A binder for this bacterial DUF3575 domain-containing protein faced a problem of mixed chemistry. The site offered strands and loops rich in leucine, methionine and phenylalanine, along with loops bearing lysine and arginine. Oily side chains are usually best buried, whereas charged ones need water or a polar partner, and a 94-residue helical minibinder had to accommodate both.

The target sequence: MKRLWLILFVVPIFAQDINKHNISLGMFDDKTGLSFVGYTYNIRQTEMDEFFIGAGTMIVGFTGSAGWKHYYKKSRLSFYSVLSGQGVAHMGFAGFMPTISFSLEYNLSKRTQVKIGGMGLMLLGGTSGEDGGDTGVLPFVGLDFRF

The starting binder: GLSPEERRNIAIAISFLMQLMHYQMEYLNAFGAGDKKRAAEANEKFFDLFTPENISAYLGMLATIARAGVEADKAIDGDIDVDKLSDEEFLRLQ

All structures here were modelled, and the effects on binding were predicted from them rather than measured. Each mutant was made from, and compared with, the best design so far, called the parent.

The first mutant changed Asn29 to Asp and Phe47 to Trp, and was predicted to be a better binder than the start. Position 29, in the binder's first helix, had no lasting target contact either way. In the second helix, Trp47 just grazed the target's Phe28, where phenylalanine had found no stable partner. These contacts did not explain the gain, but both replacements were carried forward.

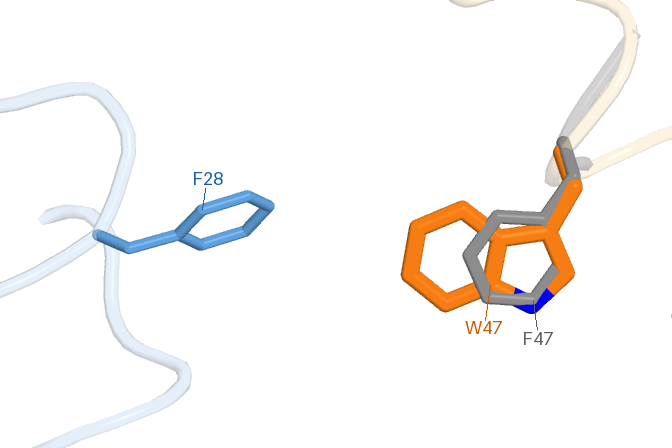
Phe47 to Trp near the target's Phe28, with the old binder overlaid on the new pose, the old side chain gray, the new one orange and the target blue. These views use one predicted model apiece and draw its polar contacts as dashes; only those that persist from model to model count as bonds in the text.

For Tyr58 to Leu, in the third helix, the computed effect on binding was unfavorable. The tyrosine had rested against the target's Gly26 and Met27 and hydrogen-bonded to the Gly26 backbone. Leucine, shorter and without a hydroxyl, kept only Met27. In this pose, the tyrosine's reach and polar tip probably mattered, and the parent stayed.

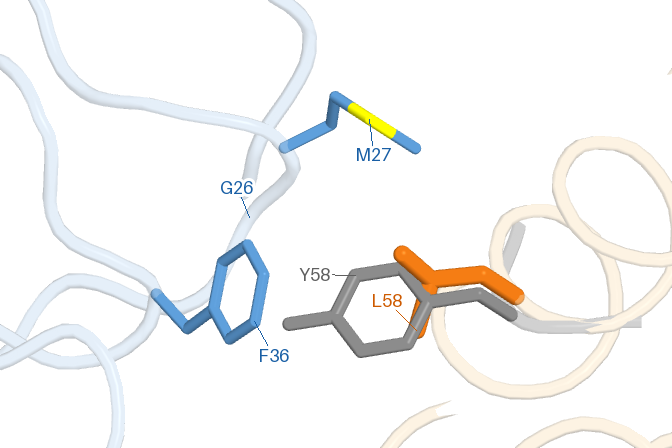
Tyr58 to Leu beside the target's Gly26, Met27 and Phe36.

With Ala66 to Thr and Val82 to Gln, predicted binding worsened sharply. In the third helix, Ala66 had sat against the target's Leu143; threonine only brushed it and its neighbors, and the binder's Ile65 lost Leu143 too. Gln82, in a loop, kept a backbone hydrogen bond to the target's Arg76 and added a bond to the Lys110 backbone. Branched threonine may have disturbed a close fit, though neither replacement was tested alone. Both were dropped.

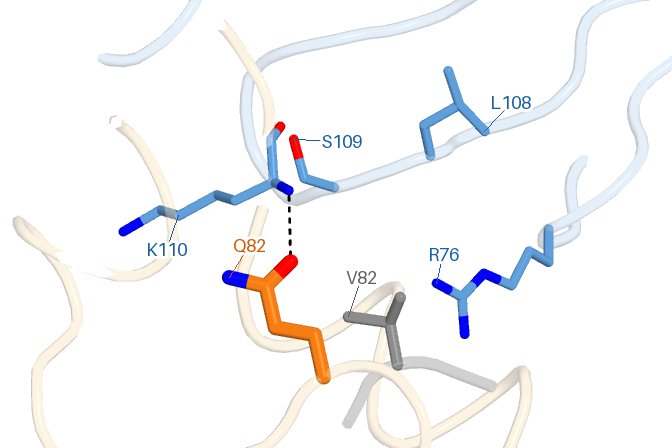
Val82 to Gln among the target's Arg76, Leu108, Ser109 and Lys110.

Met21 to Gly, in the first helix, seemed to help binding in the model. Methionine had leaned on the target's Ile59, while glycine made only glancing contact with Phe36 and Met58. The pose shifted, giving up some old contacts and bringing the binder's Phe16, Leu17 and Leu20 onto the target's Met27. Removing the side chain plausibly let the helix settle into a better position. This mutant became the parent.

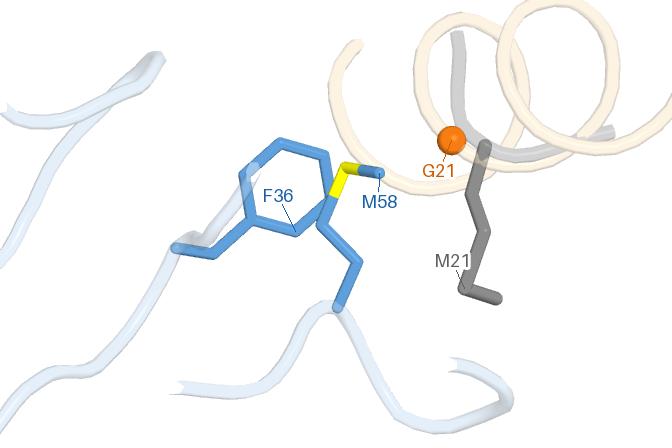
Met21 to Gly near the target's Phe36 and Met58, with the old binder overlaid on the new pose.

Ala66 to Ser with Phe90 to Ile was predicted to be on par with the parent. Serine, small like alanine, stayed against the target's Leu143. In the fourth helix, Ile90 kept phenylalanine's contact with the target's Arg76 but not with Asn107. A tie did not displace the parent, so neither replacement was kept.

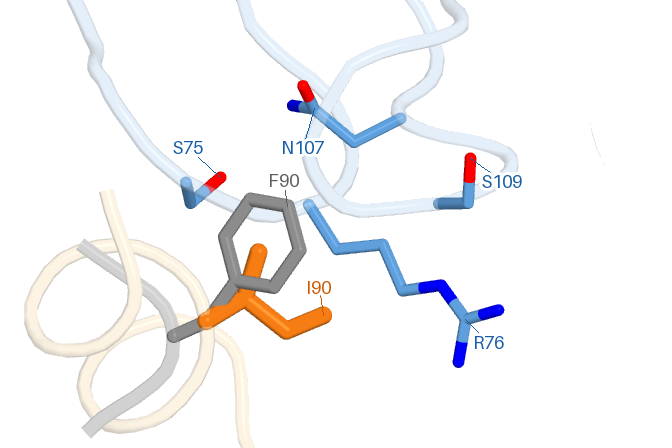
Phe90 to Ile beside the target's Ser75, Arg76, Asn107 and Ser109.

The computed effect of Val82 to Ala with Leu93 to Met was neutral. Valine had lain against the target's Arg76, and alanine met it through a backbone hydrogen bond, which needs no particular side chain. In the fourth helix, Met93 made fuller contact with the target's Lys110 than leucine had. With no net gain, the parent stood.

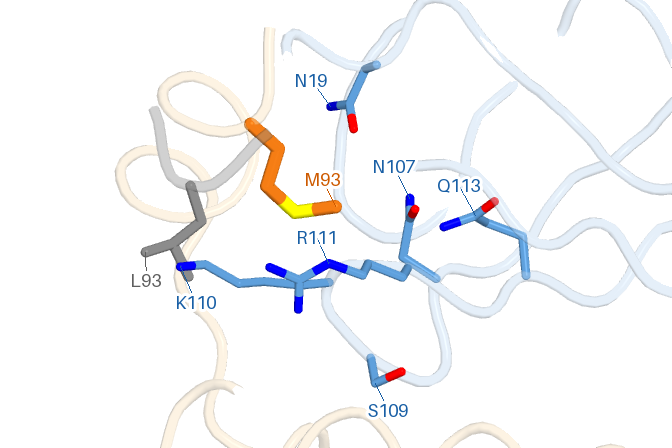
Leu93 to Met near the target's Asn19, Asn107, Lys110 and Arg111.

With Phe90 to Tyr, predicted binding held steady. The phenylalanine ring had rested on the target's Arg76 and Asn107, whereas the more polar tyrosine found no consistent partner. That suggested this packing contributed little, and the parent was unchanged.

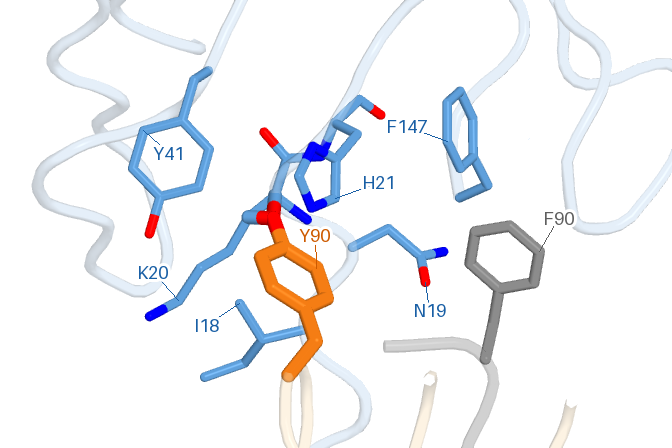
Phe90 to Tyr with the target's Ile18, Asn19, Lys20, His21, Tyr41 and Phe147, the old binder overlaid on the new pose.

Gln24 to Thr together with Tyr58 to Leu appeared to help modelled binding. In the first helix, the more compact threonine kept glutamine's contacts with the target's Leu34 and Met58. Leu58 stayed on the target's Met27 but gave up Gly26, Val141 and the tyrosine's hydrogen bonds to the backbone, while the binder's Met18 gained the target's Phe36.

Leucine at 58 had been unfavorable earlier. Either the shifted pose suited it better or Thr24 outweighed its cost; the contacts did not settle which. Both replacements passed into the new parent.

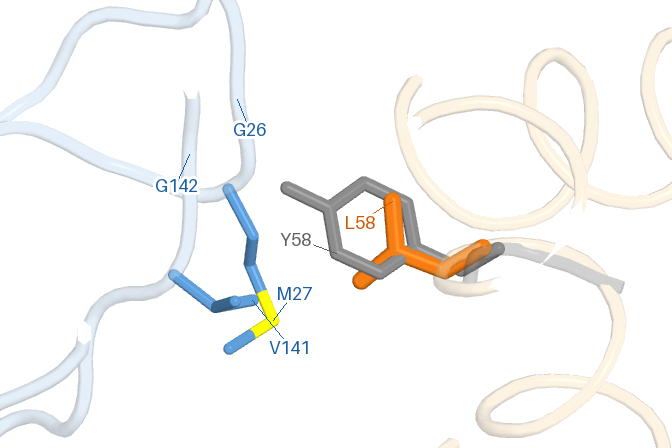
Tyr58 to Leu beside the target's Gly26, Met27, Val141 and Gly142.

Gly32 to Gln with Phe90 to Leu was expected to bind about as well as the parent. Gly32, in the first helix, had only skimmed the target, whereas glutamine reached its Phe93 and hydrogen-bonded to the Ala94 backbone. Leu90 kept the target's Arg76 and traded Asn107 for Ser75. The new contacts brought no overall advantage, and the pair was set aside.

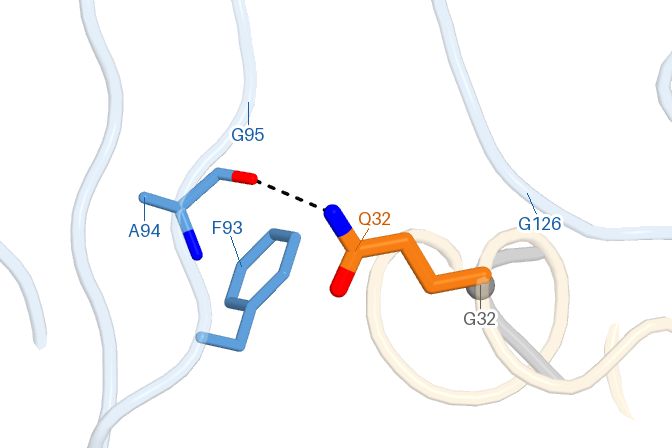
Gly32 to Gln near the target's Phe93, Ala94, Gly95 and Gly126.

For Leu20 to Phe with Asp73 to Pro, the predicted effect was strongly unfavorable. Asp73, in the third helix, had hydrogen-bonded to the target's Ser109 and Thr112 and formed a salt bridge with Arg111; proline merely lay against Arg111. Phe20 added the target's Phe28 and Phe36 to Met27, but the binder's Met18 and Thr24 lost packing. Proline, lacking a backbone NH, may have distorted its helix, or the larger ring may have crowded the first helix. Neither was retained.

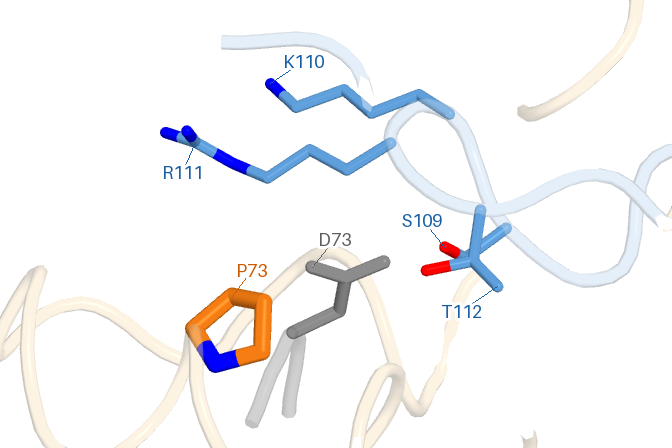
Asp73 to Pro beside the target's Ser109, Lys110, Arg111 and Thr112.

After Met25 to Gln and Asp73 to Tyr, computed binding was essentially unchanged. In the first helix, Gln25 exchanged some of methionine's packing for hydrogen bonds to the target's His90 and the Met91 backbone. Tyr73 lost the salt bridge but lay against the target's Arg111 and Phe145 and bonded to the Arg146 backbone. A charge at 73 therefore looked dispensable, at least in this pairing. The parent stayed.

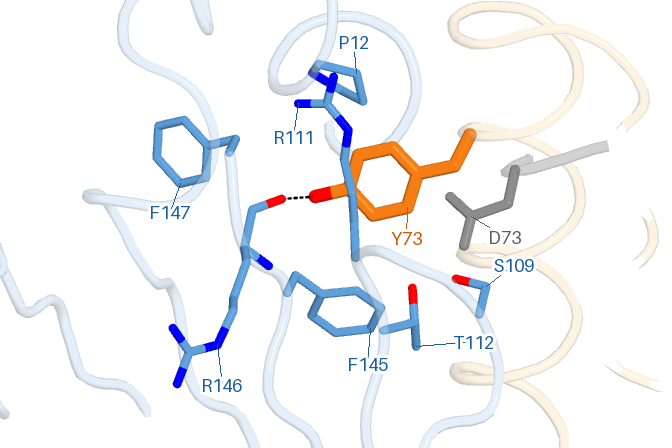
Asp73 to Tyr among the target's Ser109, Arg111, Thr112, Phe145 and Arg146.

Asp29 to Asn, a return to the starting residue, seemed not to matter for predicted binding. Both side chains hydrogen-bonded to the target's His90, and asparagine also touched Gly92. This hinted that Trp47 had driven the first mutant's gain, although the pose had since moved. Asp29 remained.

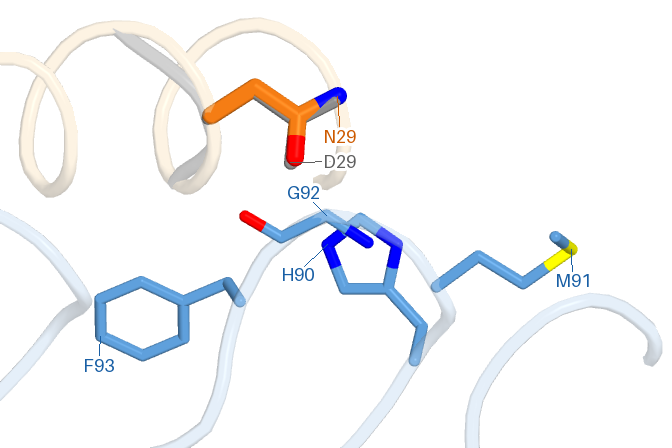
Asp29 to Asn beside the target's His90, Met91, Gly92 and Phe93.

Tyr27 to Ser with Asp77 to Asn was predicted to roughly match the parent. In the first helix, the short serine lost tyrosine's hydrogen bond to the target's Asp134. In the third, neutral Asn77 replaced salt bridges to the target's Lys110 and Arg111 with a hydrogen bond to Arg111. Competition from water may have limited the worth of those polar links. Neither replacement was adopted.

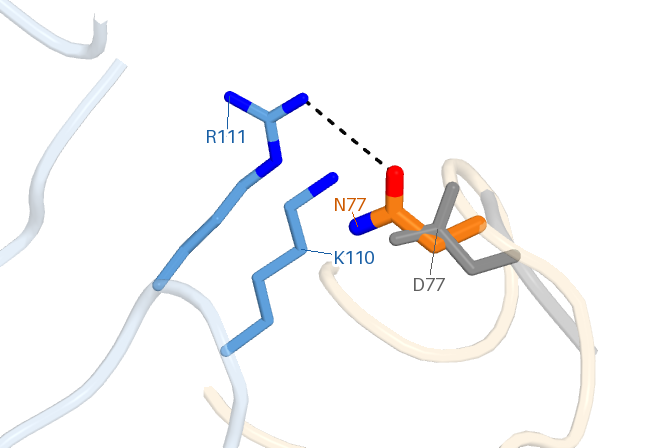
Asp77 to Asn beside the target's Lys110 and Arg111.

The modelled effect of Asp29 to Leu with Leu93 to Gln was negligible. Leu29 gave up the hydrogen bond to the target's His90 and rested on Gly92, while Gln93, like leucine, only grazed the target near Lys110. Both positions appeared tolerant of a change in polarity, and the parent was kept.

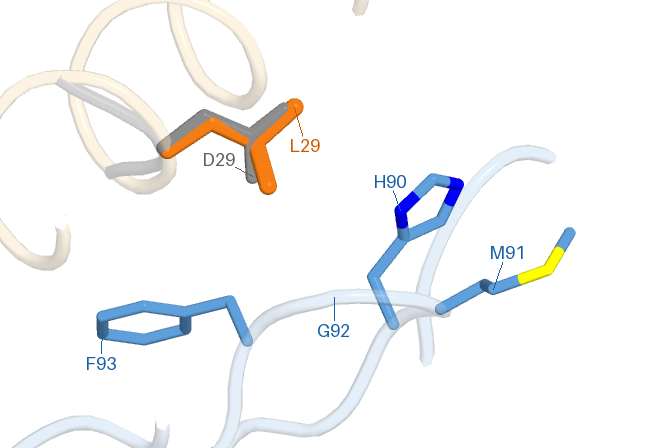
Asp29 to Leu near the target's His90, Met91, Gly92 and Phe93.

With Tyr27 to Phe and Phe90 to Leu, predicted binding stayed level. Lacking the hydroxyl, Phe27 lost the hydrogen bond and only brushed the target's Asp134 and Leu123. Leu90 held neither Arg76 nor Asn107 on the target. Again these contacts looked expendable, and the parent stood.

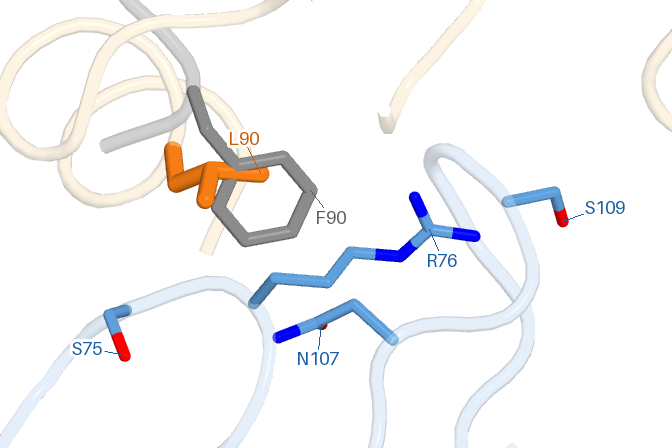
Phe90 to Leu with the target's Ser75, Arg76, Asn107 and Ser109.

The best design overall carried Met21 to Gly, Gln24 to Thr, Asn29 to Asp, Phe47 to Trp and Tyr58 to Leu, and was predicted to bind far better than the start, with a confidently modelled interface.

Its sequence: GLSPEERRNIAIAISFLMQLGHYTMEYLDAFGAGDKKRAAEANEKFWDLFTPENISALLGMLATIARAGVEADKAIDGDIDVDKLSDEEFLRLQ

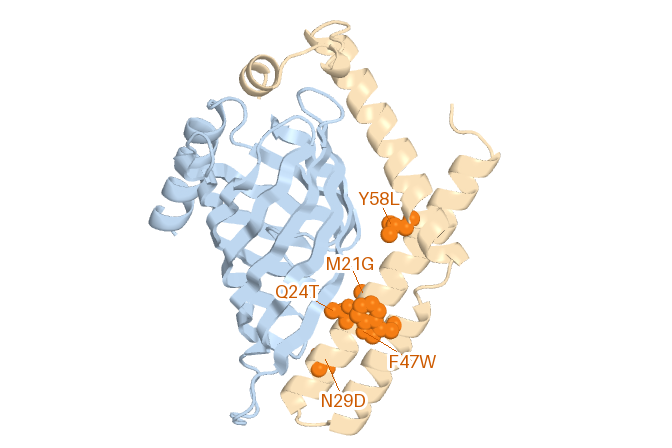
The whole final complex, with the target pale blue, the binder pale orange and the side chains that differ from the start as orange spheres.

The predictions favored a broad, closely fitted hydrophobic face. The binder's Phe16, Leu17, Leu20, Phe50 and Leu58 gathered around the target's Met27. Its Leu62, Ile65 and Ala66 covered the target's Leu143, and its aromatic Phe46 and Trp47 met Leu138. Small residues had their place in that face: glycine was preferred to methionine at 21, and alanine or serine suited 66. Leucine at 58 was favored only alongside Thr24, in the shifted pose.

The binder's Asp73, Asp77 and Asp83 complemented the target's basic loops, although mutants lacking the charge at 73 or 77 held level. Binder positions 27, 29, 90 and 93 accepted varied side chains. The predictions argued against Pro73 with Phe20, and Thr66 with Gln82, without isolating a culprit in either pair. On chemical grounds, the likeliest things to avoid were proline within the third helix and added bulk where a helix already lay close to the target.